The target is a bacterial DUSAM domain-containing protein: MPEHRTWHEIRELNRRVTDLGEPLVLTDENRALLTNTASEVAITPREVTQALQDDVSAAALLKEIAKRIRVGSRRLSRAITEAIKHQEAGDLDAARAPFLELLNVEVVPFYRELAQVQLDALDEP

The starting binder was a nanobody: QLQLVESGGGLVQAGGSMRLSCAASRNLFLYYMGWHRQAPGKQRELVAKILGLAIHYADSVKGRFTISRDNTKNTVYLQMNSLKVEDTAVYYCAALDFEYEVTYWGQGTQVTVSS

The two are predicted to dock like this:
């Protein structure tokens, strides 16, 4: 049974390829890592299949996966920080707003789910 | 890298209370913080977790345990009341990094509840 998403591996691969300039080698392992992680960040199987046609497009896919994780994480963190300030000020409508805006733009299911959990907590005193 | 250090465990009589602390080396707003426990021969299980405004407790501890945080000290607490022998376990602090879905674990602190 799969227990844990392994975004650490995709982060490390992206660091080596994008930041250190190492070539992306499309081993069976790397193809599986890209395919599985792409699905977790709402990249379609068709997009993955197309991207894996050559090394350049595969590196672009890797960079897009890493970007969605980074942007989603930072978006959620900002929303939480903002919401806590509004809650402490007693303005619950303003506390909801950062999560509602997040849900308008966020595609990554994990970050959408965490934002919804925050909204639910605001509605359950 | 995030470092987590648990403290506050020990021996307590059934019906007693105990407070666990987890000091983090970085700002807590970056992480989904939680407590897990592992009794001998059992799988590690979630006890409580906190992210932003949201708190969740395992059914077995609801009403007896309270998770809280002090962001000025980068510390998460687990207040455990009405302790039972069944609560005997190693308690682990955990932090889930949103950016990578990687969980950081502390070394654990033993809680022993005697009858």
């Amino acid at each position: 049974m799969p227990e844990h998403r392994t975004w650490h591996e995709i982060r490390e691969l992206n660091r080596r390829v994008t930041d250190l300039g190492e070539p992306l080698v499309l081993t069976d392992e790397n193809r599986a890592l890209l395919t599985n992680t792409a699905s977790e960040v709402a990249i379609t199987p068709r997009e993955v299949t197309q991207a894996l046609q050559d090394d350049v497009s595969a590196a672009a896919l890797l960079k897009e996966i890493a970007k969605r994780i980074r942007v989603g994480s930072r978006r959620l963190s900002r929303a939480i920080t903002e919401a806590i300030k509004h809650q402490e000020a007693g303005d619950l409508d303003a506390a909801r707003a950062p999560f509602l805006e997040l849900l308008n733009v966020e595609v990554v299911p994990f970050y959408r789910e965490l934002a919804q959990v925050q909204l639910d907590a605001l509605d359950e005193p | 890298q995030l470092q987590l250090v648990e403290s506050g465990g020990g021996l307590v009589q059934a019906g007693g209370s105990m407070r666990l602390s987890c000091a983090a080396s970085r700002n807590l707003f970056l992480y989904y913080m939680g407590w897990h426990r592992q009794a001998p021969g059992k799988q590690r299980e979630l006890v409580a977790k906190i992210l932003g405004l949201a708190i969740h407790y395992a059914d077995s501890v609801k009403g007896r345990f309270t998770i809280s945080r002090d962001n000025t000290k980068n510390t998460v607490y687990l207040q455990m009341n009405s302790l039972k022998v069944e609560d005997t376990a190693v308690y682990y602090c955990a932090a889930l990094d949103f950016e990578y879905e990687v969980t950081y674990w502390g070394q654990g602190t033993q809680v022993t509840v005697s009858s």

The site was largely helical. In the starting complex, the binder's CDR1 lay against target Ile84, CDR2 met target Gln118 and the hydrophobic Ile84, Phe99 and Leu122, and CDR3 reached target Arg11. Numbering runs sequentially along each chain, without an antibody scheme. All structures and effects here came from computational prediction, and none was measured.

## Variant 1: Leu30Asn

Predicted binding was stronger with Leu30Asn in CDR1, and this variant became the baseline. Leucine had only grazed target Ser77, whereas asparagine hydrogen-bonded to it. Binder Tyr100 also gained a hydrogen bond to target Arg11. The benefit may have come simply from removing a greasy side chain from a polar spot.

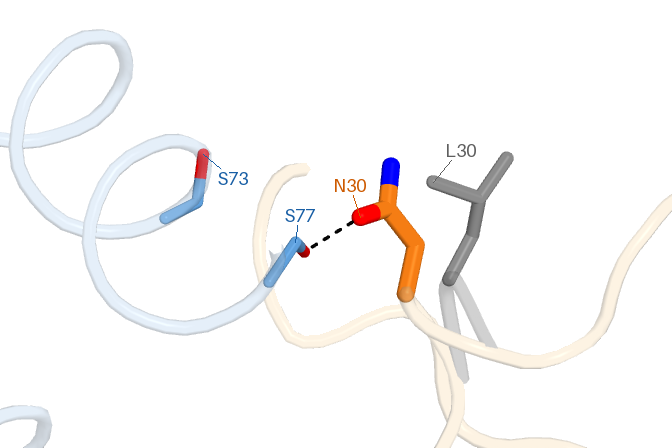
Leu30Asn near target Ser73 and Ser77, with the old side chain gray, the new one orange and target residues blue. These views use one predicted model apiece and draw its polar contacts as dashes; the text counts only contacts that most of the models share.

## Variant 2: Thr103Arg

Thr103Arg in CDR3 left computed binding about the same and was not kept. Threonine had brushed target Glu3, but arginine, despite its complementary charge, found no lasting partner. Binder Phe98 also lost its packing against target Phe110.

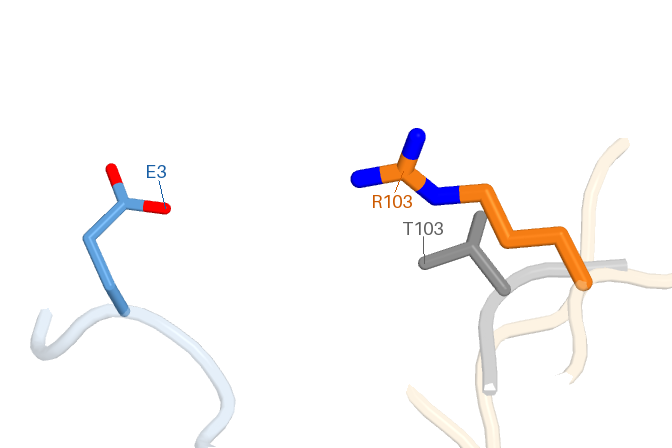
Thr103Arg beside target Glu3.

## Variant 3: Leu53Gly

Predicted affinity fell sharply with Leu53Gly in CDR2, so leucine stayed. It had nestled against target Ile84, Gln87 and Leu122 while its backbone hydrogen-bonded to Gln118. Glycine made only glancing contacts, and binder Phe98 came away from target Ser73 and Phe110. Removing the side chain probably uncovered a hydrophobic patch and loosened the loop.

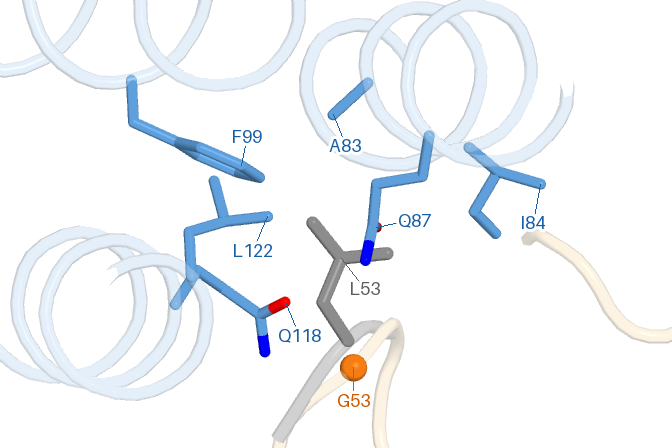
Leu53Gly among target Ile84, Gln87, Gln118 and Leu122.

## Variant 4: Leu51Ile + Gly52His

The CDR2 pair Leu51Ile + Gly52His came out far behind in the prediction and was dropped. Isoleucine kept the backbone hydrogen bond to target Gln118 but lost leucine's contacts with Ile80 and Leu114. Histidine pressed against target Ile80, which glycine had hardly reached. Branching near the backbone or added bulk could have distorted the turn, but neither substitution was tested alone.

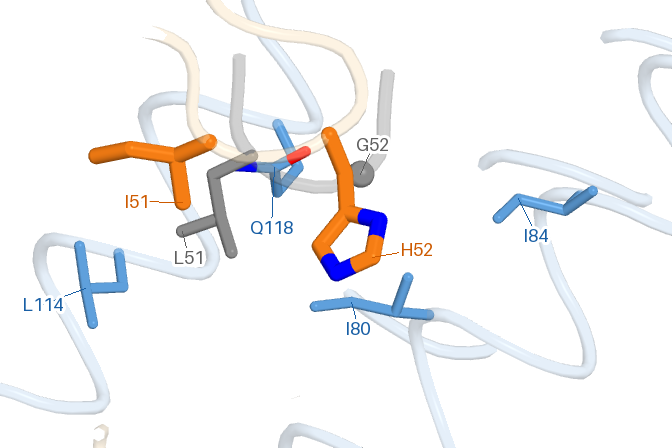
Leu51Ile + Gly52His with target Ile80, Ile84, Leu114 and Gln118.

## Variant 5: Glu99Asp + Tyr100Arg

Glu99Asp + Tyr100Arg in CDR3 finished about level in the prediction, leaving the baseline in place. The shorter aspartate preserved glutamate's salt bridge to target Arg11. Arginine gave up tyrosine's hydrogen bond and packing with that residue and only skimmed target Trp7 and His8, which suggests the aromatic ring was dispensable.

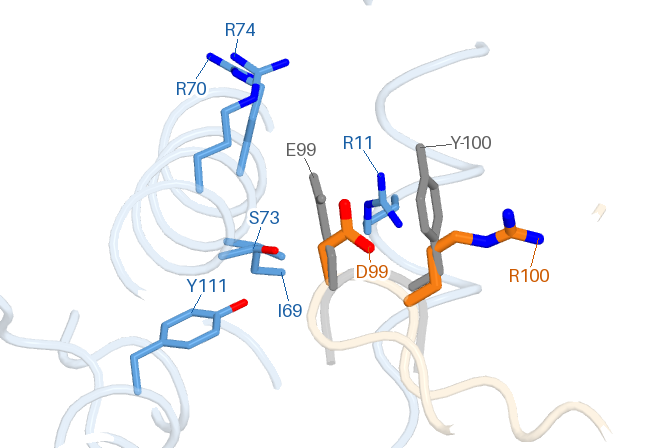
Glu99Asp + Tyr100Arg near target Arg11, Ser73 and Tyr111.

## Variant 6: Leu28Ile + Glu101Arg

With Leu28Ile + Glu101Arg, predicted affinity rose greatly, and both substitutions entered the baseline. Binder residue 28 in CDR1 had no stable contact before or after. In CDR3, glutamate had rested on target Thr6 and Trp7. Arginine formed a salt bridge with target Glu40, hydrogen-bonded to His4 and the Arg5 backbone, and lay against His4, Trp7 and Phe110.

A long side chain with a positive tip suits such an aromatic and acidic neighborhood. The contacts pointed to arginine, although this pair alone could not assign the credit.

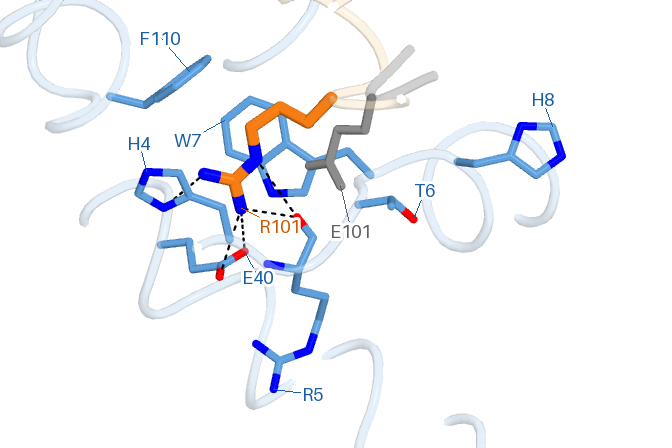
Glu101Arg among target His4, Arg5, Trp7, Glu40 and Phe110.

## Variant 7: Tyr32Leu + Arg101Glu

Computed binding went down steeply with Tyr32Leu + Arg101Glu, and neither was retained. In CDR1, leucine lost tyrosine's contact with target Leu114. Glutamate settled back onto target Thr6 and Trp7, without arginine's salt bridge or hydrogen bonds. Either loss could have contributed.

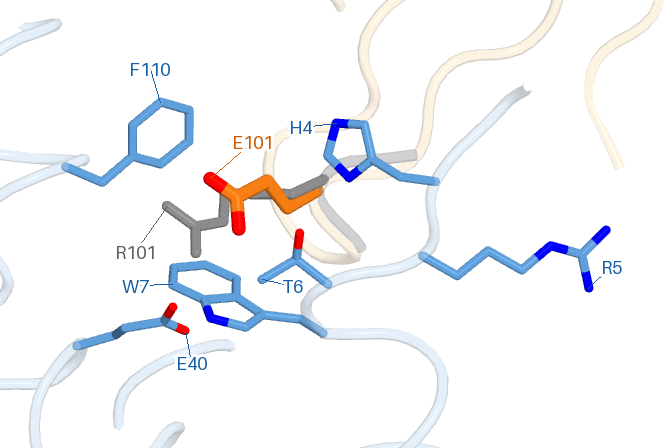
Arg101Glu with target Thr6, Trp7 and Glu40.

## Variant 8: Ala54Met

Ala54Met in CDR2 was expected neither to help nor to hurt, so alanine remained. Methionine kept the contact with target Val117 and extended to Ala121, while binder Phe98 traded target Ser73 and Phe110 for Ile80. The longer hydrophobic side chain brought no net advantage.

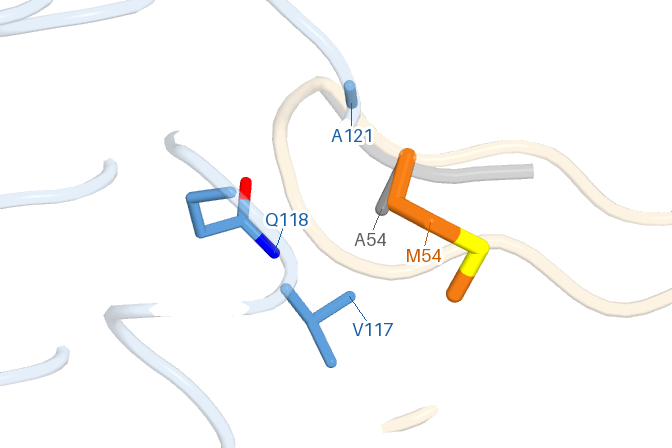
Ala54Met beside target Val117, Gln118 and Ala121.

## Variant 9: Phe29Ser

Predicted binding hardly moved with Phe29Ser in CDR1, and the baseline stood. The ring had covered target Ile80, Thr81 and Ile84, whereas serine held no persistent contact. The contacts do not explain why this loss was tolerated.

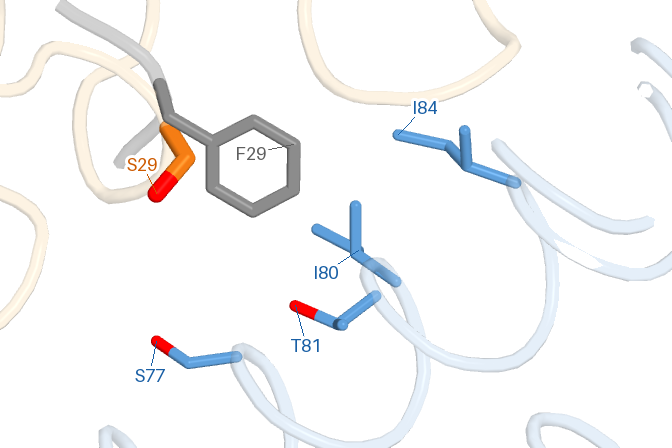
Phe29Ser near target Ile80, Thr81 and Ile84.

## Variant 10: Arg101Ser

Arg101Ser made predicted binding weaker and was set aside. Serine touched target His8 but replaced none of arginine's interactions with His4, Arg5, Trp7, Glu40 or Phe110, and neighboring CDR3 contacts shifted. It probably lacked both the reach and the charge for this position.

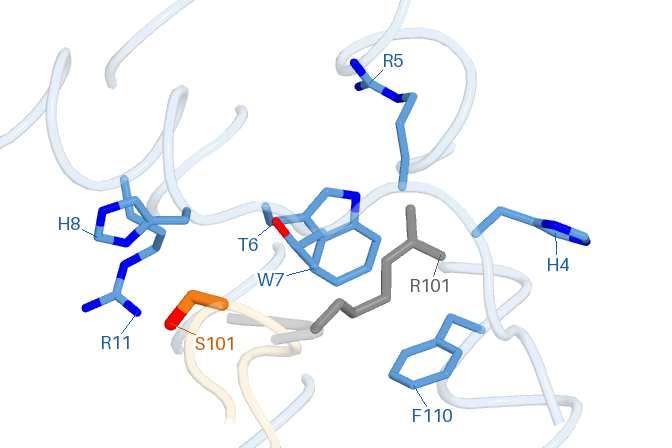
Arg101Ser among target His4, Trp7, His8 and Phe110.

## Variant 11: Leu51Pro

Leu51Pro was expected to hurt, so the baseline kept leucine. The backbone hydrogen bond to target Gln118 survived, but binder residues 51 and 29 both lost contact with target Ile80. Proline's compact, rigid ring may have been unable to reach the surface that leucine covered.

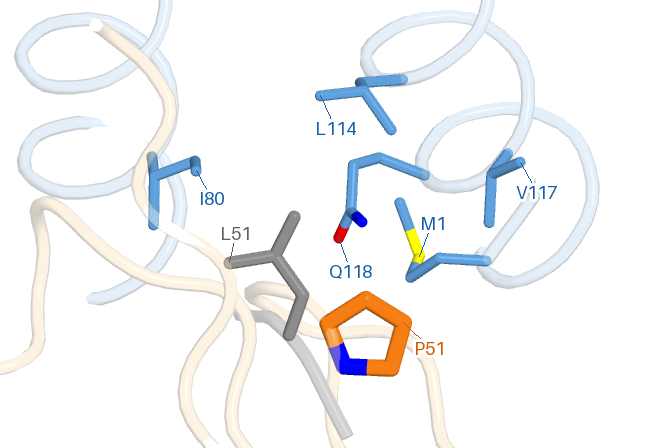
Leu51Pro with target Ile80, Leu114 and Gln118.

## Variant 12: Arg101Glu

On its own, Arg101Glu came out far behind in the prediction and was rejected. Glutamate found a salt bridge to target Arg5 and a hydrogen bond to the Trp7 backbone, but lost the links to His4, Glu40 and Phe110. Because binder Ile28 was still present, this result singled out arginine as the main source of the gain in variant 6.

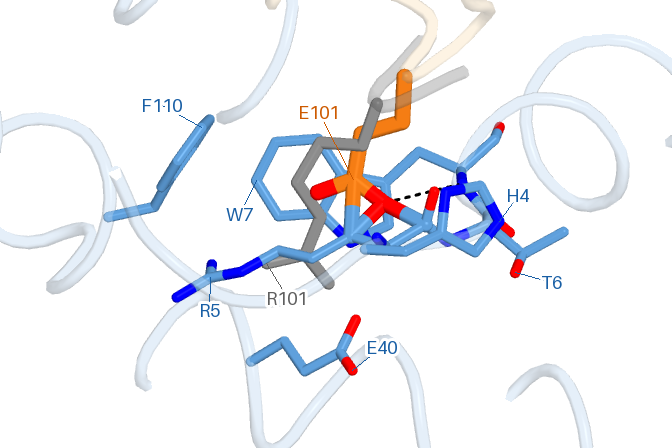
Arg101Glu beside target Arg5, Trp7 and Glu40.

## Variant 13: Arg101Asp

Predicted binding was much weaker with Arg101Asp, and arginine again stayed. Aspartate hydrogen-bonded to target His4 and the Trp7 backbone and paired with Arg11, but lost Glu40 and Phe110. Both acids fared worse than serine despite their new salt bridges, plausibly because negative charge is unfavorable near target Glu40.

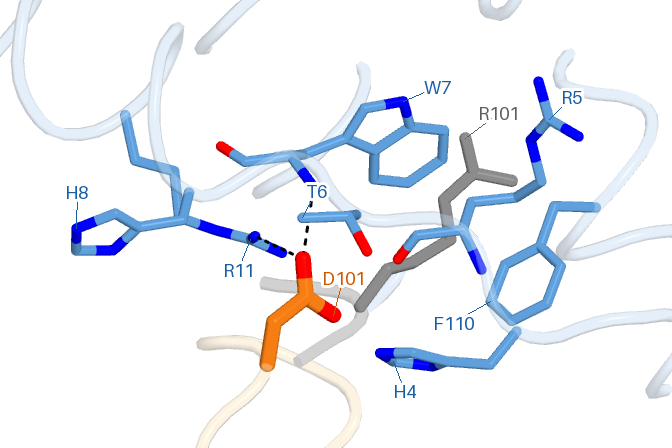
Arg101Asp among target His4, Thr6, Trp7 and Arg11.

## Variant 14: Phe98Leu

Computed binding went up with Phe98Leu in CDR3, which joined the baseline. Leucine gave up target Ser73 and Leu76 but retained the packing against Phe110 and Leu114 and the backbone hydrogen bond to Tyr111. Binder Ala94 and framework His36 gained contacts with target Met1. The smaller side chain may have let the loop seat more comfortably.

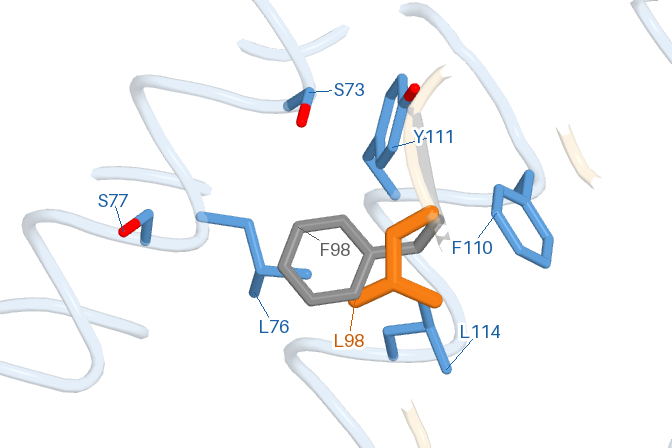
Phe98Leu with target Ser73, Leu76, Phe110, Tyr111 and Leu114.

## Variant 15: Glu99Thr

Glu99Thr left predicted affinity essentially unchanged and was not adopted. Threonine still leaned on target Arg11 but lost the salt bridge. Its new hydrogen bond to target Ser73 may have compensated.

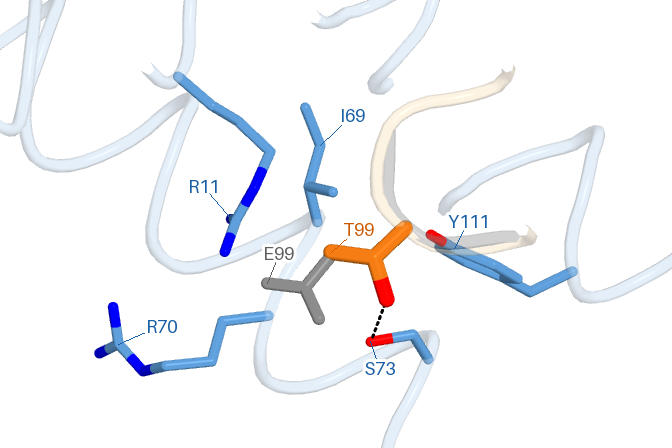
Glu99Thr near target Arg11 and Ser73.

## Variant 16: Asn30Gly

Asn30Gly roughly tied with the baseline in the prediction, and asparagine stayed. Glycine lost the hydrogen bond to target Ser77 with nothing in its place. The gain in variant 1 therefore probably owed more to removing leucine than to making that bond.

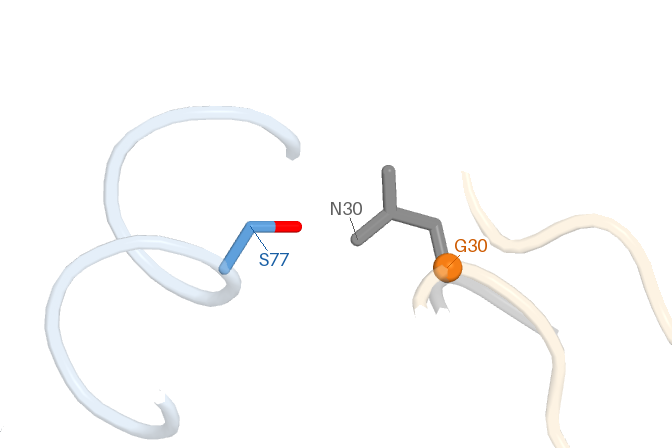
Asn30Gly beside target Ser77.

## Variant 17: Arg101Ile

Predicted affinity fell with Arg101Ile, which was discarded. Isoleucine still lay against target His4, Trp7 and Phe110 but could not bond to Glu40 or the Arg5 backbone. Binder His36 and Ala94 also let go of target Met1. Hydrophobic contact apparently supplied only part of what arginine offered.

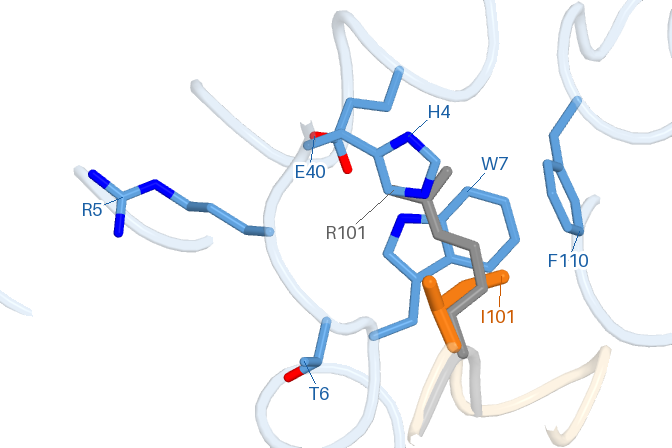
Arg101Ile among target His4, Trp7, Glu40 and Phe110.

## Variant 18: Leu98Ile + Tyr100Asp

Computed binding held about steady with Leu98Ile + Tyr100Asp, so the baseline was unchanged. Isoleucine kept target Tyr111 and Leu114 but lost Phe110. Aspartate retained a backbone hydrogen bond to target Trp7, lost the one to His8, and exchanged tyrosine's packing for a salt bridge to Arg11. Gains and losses may have canceled.

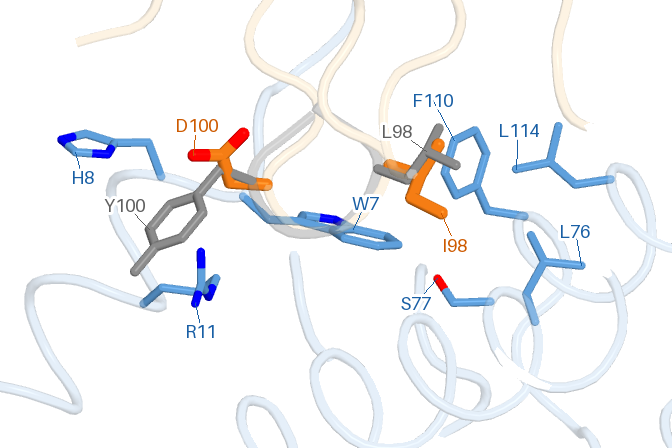
Leu98Ile + Tyr100Asp with target Trp7, Arg11, Phe110 and Leu114.

## Variant 19: Asn30Asp

Asn30Asp made little difference to predicted binding and was not carried forward. Aspartate, similar in shape to asparagine, preserved the hydrogen bond to target Ser77, and its charge appeared to be tolerated.

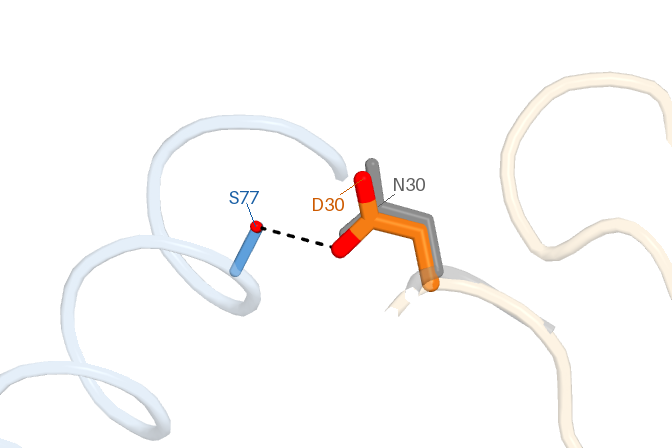
Asn30Asp next to target Ser77.

## What this target wants

The best design was variant 14, which carried Leu28Ile + Leu30Asn + Phe98Leu + Glu101Arg and came out far ahead of the start, with a confidently predicted interface.

Its sequence: QLQLVESGGGLVQAGGSMRLSCAASRNIFNYYMGWHRQAPGKQRELVAKILGLAIHYADSVKGRFTISRDNTKNTVYLQMNSLKVEDTAVYYCAALDLEYRVTYWGQGTQVTVSS

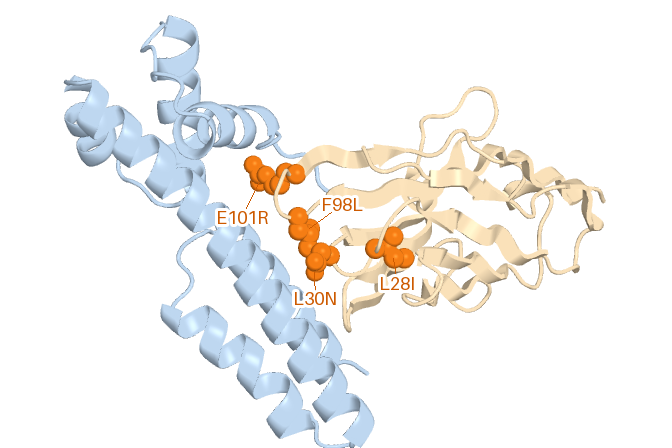
The final complex, with the target pale blue, the binder pale orange and side chains that differ from the start as orange spheres.

The predictions favored arginine at binder position 101, where it could pack among aromatic rings and pair with target Glu40. They also favored leucine at binder 98, against target Phe110 and Leu114, and leucines at binder 51 and 53, covering the surface around target Ile80 and Ile84 while their backbones bonded to Gln118.

Binder position 30 did well with asparagine, aspartate or glycine, and positions 29, 54, 99, 100 and 103 tolerated the alternatives tried. The predictions argued most strongly against an acid at 101, glycine at 53 and the Leu51Ile + Gly52His pair. They also disfavored serine or isoleucine at 101, proline at 51 and leucine at 30.